User: How does a nanobody grip a helical surface where exposed aromatic and aliphatic side chains lie among charged ones? The target is an SCP2 domain-containing protein from Alphaproteobacteria.

Target: MPSTEILDALNADPSVQRRLRFANCVFRIETGGDCWLLALQGGKVAPAPADAAADVTIRIAPEAWAAFQQPVPPPGCHDIYAMAETGRADVSGDFLTLFRYSYVLKDILQQLATGRMFG

Starting nanobody: EVQLVESGGGVVQPGGSLRLSCAASGSTSSDDLRAWYRQAPGKQRELVALIFLPHMTDSADSVKGRFTISRVNAKDTVYLQMNSLRPEDTALYYCYMLPRPDDELGEYWGQGTLVTVSS

Predicted starting complex, target first:
Amino acid sequence: MPSTEILDALNADPSVQRRLRFANCVFRIETGGDCWLLALQGGKVAPAPADAAADVTIRIAPEAWAAFQQPVPPPGCHDIYAMAETGRADVSGDFLTLFRYSYVLKDILQQLATGRMFG
Amino acid sequence: EVQLVESGGGVVQPGGSLRLSCAASGSTSSDDLRAWYRQAPGKQRELVALIFLPHMTDSADSVKGRFTISRVNAKDTVYLQMNSLRPEDTALYYCYMLPRPDDELGEYWGQGTLVTVSS
Repeated sequence: MPSTEILDALNADPSVQRRLRFANCVFRIETGGDCWLLALQGGKVAPAPADAAADVTIRIAPEAWAAFQQPVPPPGCHDIYAMAETGRADVSGDFLTLFRYSYVLKDILQQLATGRMFG
Repeated sequence: EVQLVESGGGVVQPGGSLRLSCAASGSTSSDDLRAWYRQAPGKQRELVALIFLPHMTDSADSVKGRFTISRVNAKDTVYLQMNSLRPEDTALYYCYMLPRPDDELGEYWGQGTLVTVSS
């Protein structure tokens, strides 16, 4: 489960609120043996119910996830698209939804993965 | 403002090929998503194929292996290569663009180009 403190900080950020204001989707993120279901809805990010269907599934190889968690991730592991292009992640589902929220999702995942707040 | 202009539609026999082109003009970027949709008479408009950078593509199951989307950024043009055409591919084909991730205000449609597959 992602940190509640980090989720609360994300949801207090006006930029996150604005970028997610029309969102109504669920992302499934599989990382190093963990599975996160993140609901992006109405300007907020929260854990989704365990039985929620995901609109987009992202399966990240353990070594890529570890590299992504570094303060400055190396090229090829620095975002979801780079990892997918180099075979380090598999993405399936609704690619329009992925595209619409890909920048805010990257920021959310970096914050949840590293514990760093938005700058 | 962005304008999308399709070309390449026409009448072709089953088993034939066509290549659709969609040229974009105006304020575009390399981060946009481009897609082709189609709508047959009496049917809902459906996604055919999409492409967004760096090399993320997807297509509908009904056209996988037969249709290929590609993009030439220097010409700001997206193509749909349609091979092994079938009568059920008959439709009005629309070019589509989302200008960038996290942009809730923008999407653009072309006026469509007609593809008719008949003997």

Advisor: It has to cover the oily groups while leaving the polar ones water or partners. The starting design, our first reference, sets L33, L50, F52 and M56 against a patch around target F95 and F99. Numbering is sequential along each chain, without an antibody scheme. All structures and binding effects here, however plausible, are predictions rather than measurements.

User: Does mutating the binder from D to L at position 32 improve predicted binding?

Advisor: No, it's roughly neutral, so D32 stays. Either side chain at this CDR1 position only grazes target F99, which probably leaves leucine little to bury.

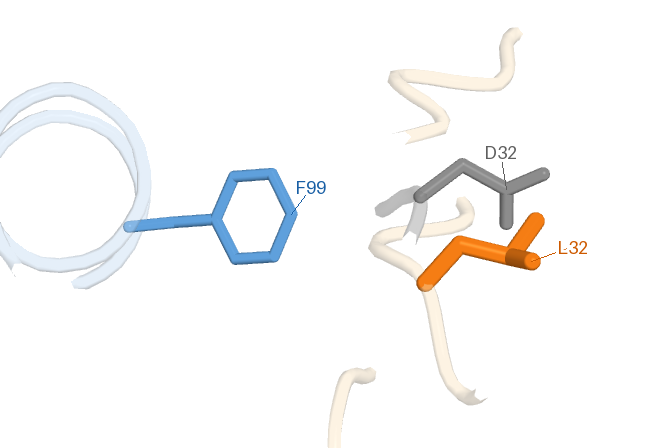
D to L at position 32 beside target F99, with the old side chain gray, the new one orange and the target blue. Each close-up shows one of several predicted models, with close polar atoms joined by dashes; a bond that most other predictions lack is treated as absent in the text.

User: Describe the change in predicted affinity from P to Q at position 99.

Advisor: Predicted affinity holds steady, and the reference stands. This CDR3 proline has no lasting target contact. Glutamine brushes target F99, while binder H55 loses touch with target E85.

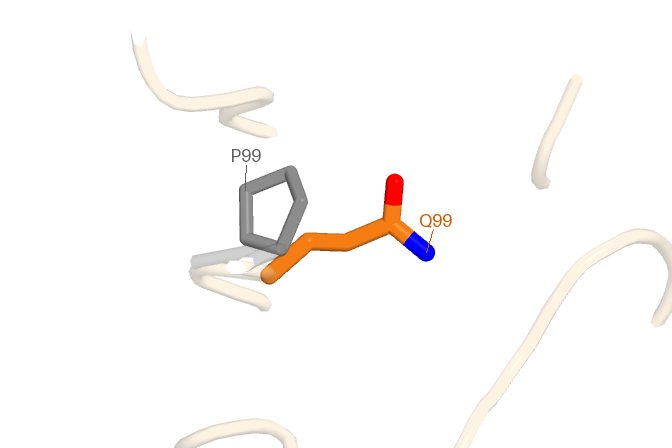
P to Q at position 99, with no target residue near enough to draw.

User: Is E to G at position 104 favourable for binding?

Advisor: No, it's predicted to be unfavourable and is dropped. In CDR3, E104 forms a salt bridge with target R21 and rests against target F22. Glycine does neither, which likely explains the loss.

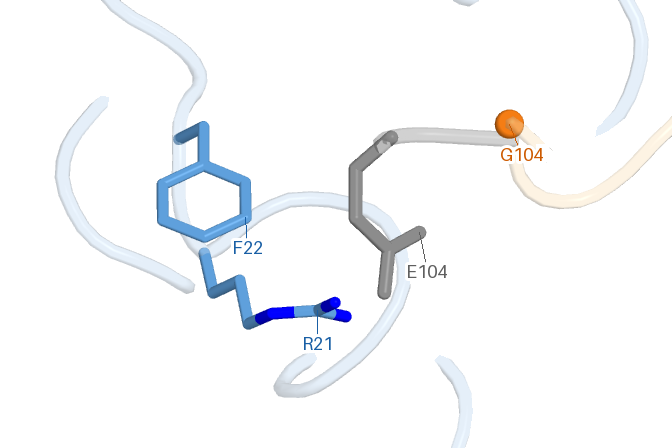
E to G at position 104, with target R21 and F22.

User: Does T to A at position 57 improve modelled binding?

Advisor: No, it makes little difference, and T57 remains. Both residues merely skim target F95 from CDR2.

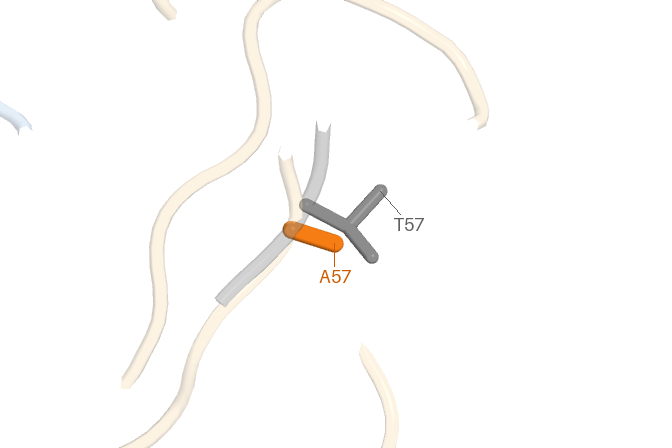
T to A at position 57, with no target residue within drawing range.

User: How does predicted affinity respond to P to A at position 54?

Advisor: It stays level, leaving the reference unchanged. Alanine, like proline, hardly reaches target E85, so the ring seems dispensable.

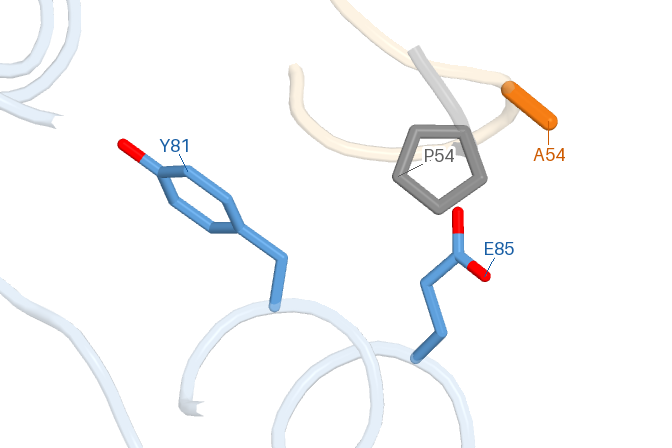
P to A at position 54, with target Y81 and E85.

User: Is it favourable to combine H to G at position 55, L to I at 98 and D to G at 102?

Advisor: No, predicted binding is worse, and the variant is set aside. Binder position 55 loses its contact with target E85, and 98 trades target R100 for L96 while keeping F99. Position 102 gives up a faint contact with target R19, and binder E104 loses its salt bridge. No one mutation can be singled out.

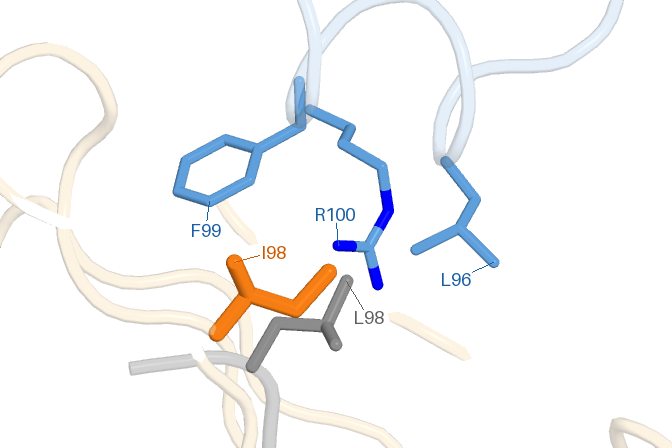
L to I at position 98, with target L96, F99 and R100.

User: Do L to I at position 33, F to N at 52 and P to K at 54 improve binding?

Advisor: No, they make predicted binding far worse, and none is kept. In the reference, L33 meets target L96 and F99, and F52 nestles among target Y81, F95, L98 and F99. A small amide plausibly suits that hydrophobic spot poorly, but the variant cannot be placed reliably, so its contacts offer no explanation.

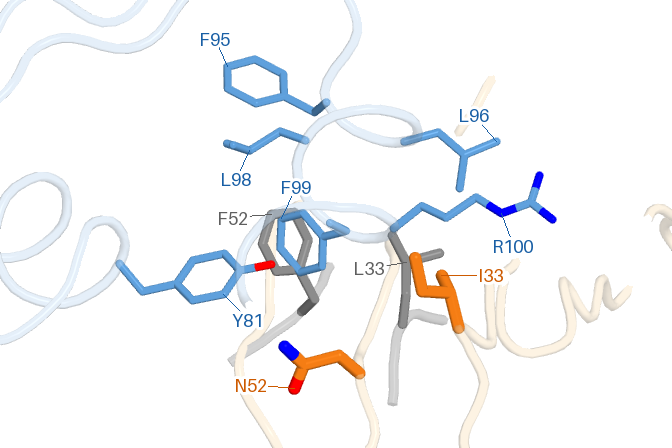
L to I at position 33 and F to N at 52, with target Y81, F95, L96, L98, F99 and R100.

User: Describe the effect of D to N at position 32, M to L at 56 and R to H at 100.

Advisor: Predicted affinity rises, and this variant becomes the reference. Binder R100 only grazes target F99, whereas H100 lies against target F99 and Y103 and hydrogen bonds to target S102 and the F99 backbone. N32 remains peripheral, and L56 keeps methionine's contacts with target A84, V91 and F95. Elsewhere, binder L53 gains target E85, and binder F52 exchanges target F95 for S102. Histidine's compact ring, able to both pack and hydrogen bond, is a plausible contributor, but its effect isn't isolated.

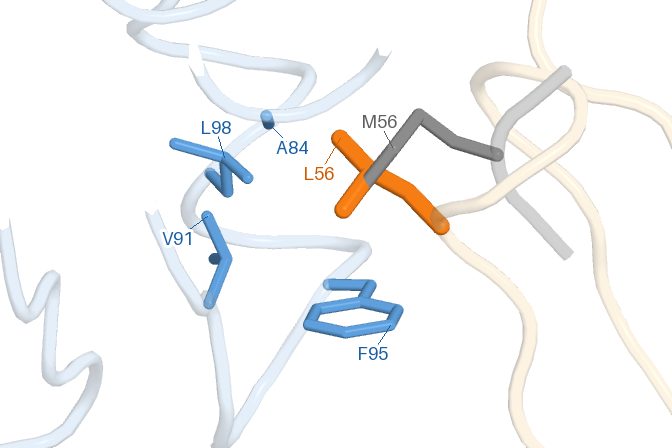
M to L at position 56, with target A84, V91, F95 and L98.

User: Are D to N at position 58, L to I at 98 and E to G at 104 favourable together?

Advisor: No, they're predicted to be highly unfavourable, so the reference holds. There, D58 skims target G93 and F95, binder L98 touches target F99, and E104 no longer has a stable partner. The variant has no dependable modelled arrangement, leaving the cause unclear.

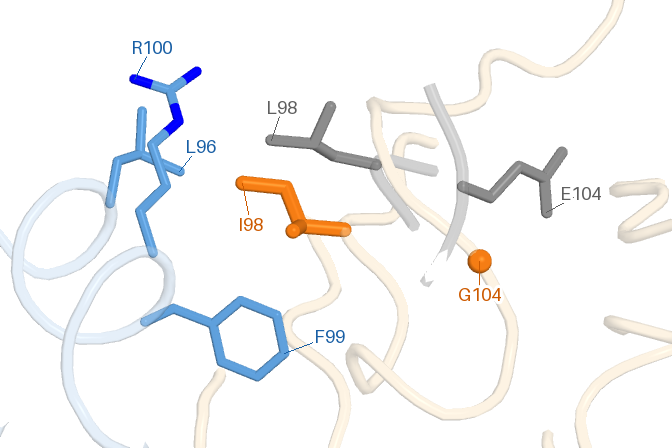
L to I at position 98 and E to G at 104, with target L96, F99 and R100.

User: Does P to V at position 54 improve predicted binding?

Advisor: No, it's about neutral, and proline stays. A glancing contact with target E85 becomes a hydrogen bond from valine's backbone, with no evident benefit.

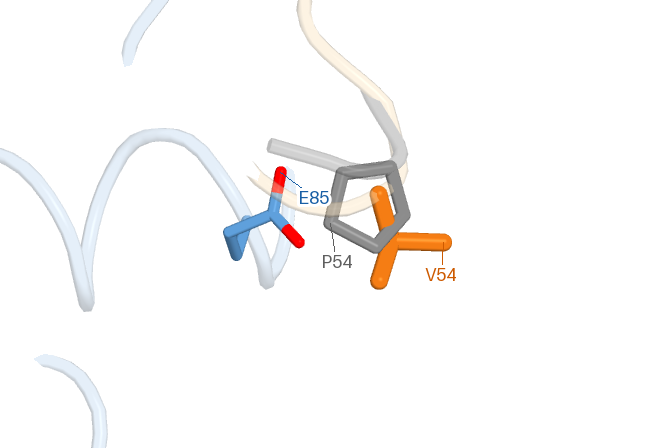
P to V at position 54, with target E85.

User: What happens to predicted affinity with D to L at position 31, F to M at 52 and P to F at 54?

Advisor: It falls sharply, and all three are discarded. L31 touches target F99 and Y103 but lacks aspartate's hydrogen bond to the latter. M52 keeps target Y81, L98 and F99 but loses S102. The F54 backbone bonds to target E85, while binder D102 leaves target R19. Losing the polar bond or the aromatic ring at 52 could each matter.

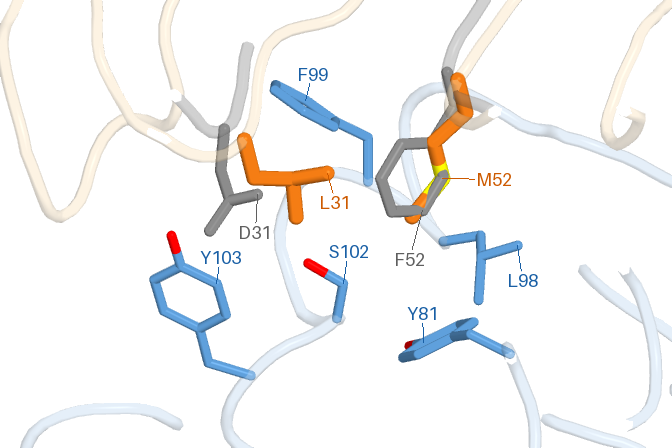
F to M at position 52 and D to L at 31, with target Y81, L98, F99, S102 and Y103.

User: Is D to N at position 58 favourable by itself?

Advisor: Yes, it's predicted to be favourable, and it joins the reference. Aspartate scarcely engages target G93 and F95, whereas asparagine hydrogen bonds to both backbones and rests on F95. Its amide can donate to backbone carbonyls, as a carboxylate cannot, which probably explains the gain. The earlier loss with N58 therefore seems to involve its companion mutations.

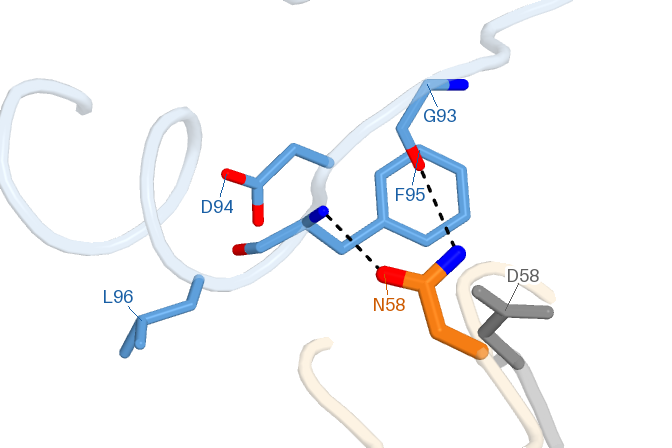
D to N at position 58, with target G93, D94, F95 and L96.

User: Do N to I at position 58, L to F at 98 and H to M at 100 improve binding?

Advisor: No, computed binding is much worse, so none carries forward. I58 still touches target F95 but loses the backbone bonds. M100 merely brushes target F99 and Y103, without histidine's hydrogen bonds. F98 adds contact with target R100, yet extra hydrophobic bulk apparently cannot replace those polar links.

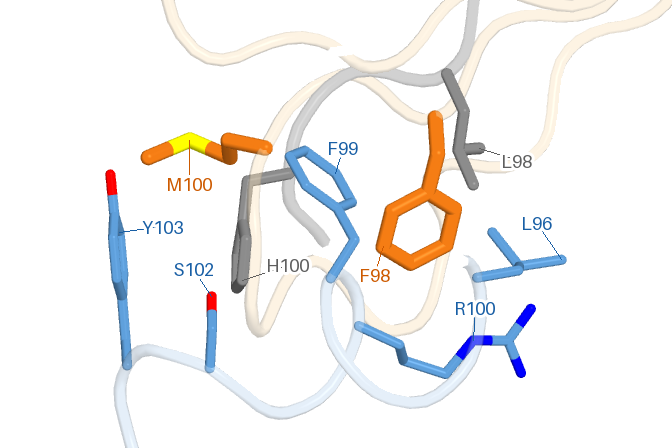
H to M at position 100 and L to F at 98, with target L96, F99, R100, S102 and Y103.

User: Describe the change in predicted affinity from L to Q at position 53.

Advisor: It drops steeply, so L53 stays. Leucine lies against target Y81 and E85, while glutamine retains only Y81. Binder F52 shifts from target Y81 and S102 to F95, and binder L56 loses target V91. This suggests that the nonpolar leucine helps seat its CDR2 neighbours.

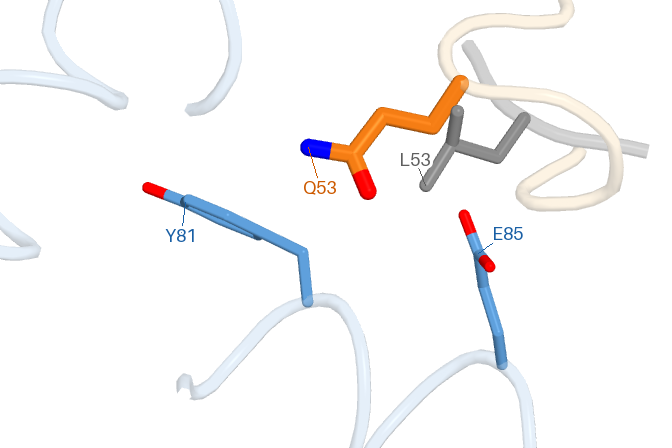
L to Q at position 53, with target Y81 and E85 and the old binder overlaid on the new pose.

User: Is a variant with F to W at position 52, T to V at 57 and P to D at 99 favourable?

Advisor: No, it's predicted to be unfavourable and isn't adopted. W52 keeps phenylalanine's partners, V57 still skims target F95, and D99 loses proline's faint contact with target F99. Binder N58 loses its bond to target F95, although binder E107 gains a salt bridge with target R100. These mixed changes point to no single cause.

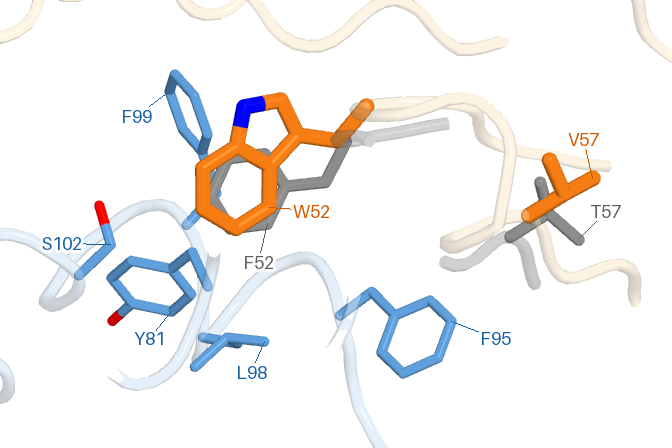
F to W at position 52 and T to V at 57, with target Y81, F95, L98, F99 and S102.

User: Does D to S at position 103 improve predicted binding?

Advisor: No, it makes it far worse, and D103 is retained. Aspartate leans on target Y103 and hydrogen bonds to it, while the shorter serine finds no lasting partner. Binder D31 also loses packing against that tyrosine, and binder F52 leaves target L98 and S102. Other contacts appear but seemingly cannot compensate.

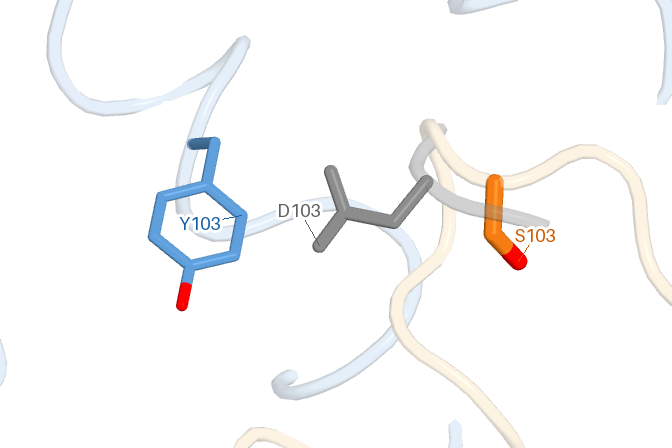
D to S at position 103, with target Y103.

User: Which design is best overall?

Advisor: It carries D to N at position 32, M to L at 56, D to N at 58 and R to H at 100. It is predicted to bind far better than the start, with a confidently modelled interface.

Final nanobody: EVQLVESGGGVVQPGGSLRLSCAASGSTSSDNLRAWYRQAPGKQRELVALIFLPHLTNSADSVKGRFTISRVNAKDTVYLQMNSLRPEDTALYYCYMLPHPDDELGEYWGQGTLVTVSS

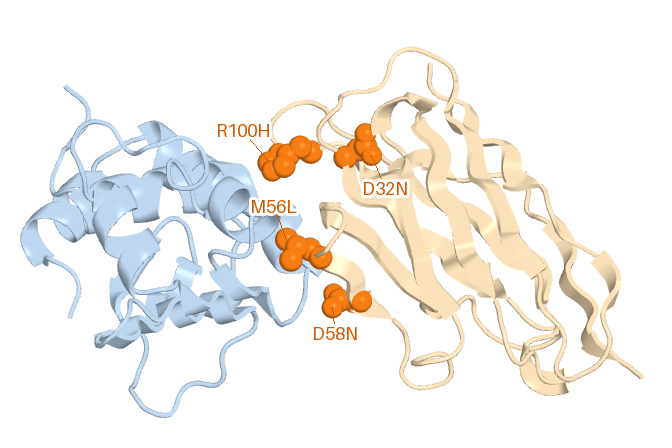
The final complex, with the target pale blue, the binder pale orange and the mutated side chains as orange spheres.

User: What does this target want from a binder?

Advisor: The predictions favour a hydrophobic centre bordered by well-placed hydrogen bonds. Binder F52 and leucines at 33, 50, 53, 56 and 98 cover the patch around target Y81, F95, L96 and F99. At its edges, they favour an amide at binder 58 for the target backbone at G93 and F95, and aspartate at binder 103 for target Y103. Binder D31 also bonds to that tyrosine, and binder H100 to target F99 and S102. Single mutations support L53, N58 and D103, whereas the case for D31, F52 and H100 rests on contacts and combined mutations.

The predictions argue against glutamine at binder 53, serine at 103, glycine at 104 (at least while glutamate there pairs with target R21), and combinations that replace F52 or trade hydrogen bonding side chains for oily ones. The single mutations tried at binder 32, 54, 57 and 99 make little predicted difference.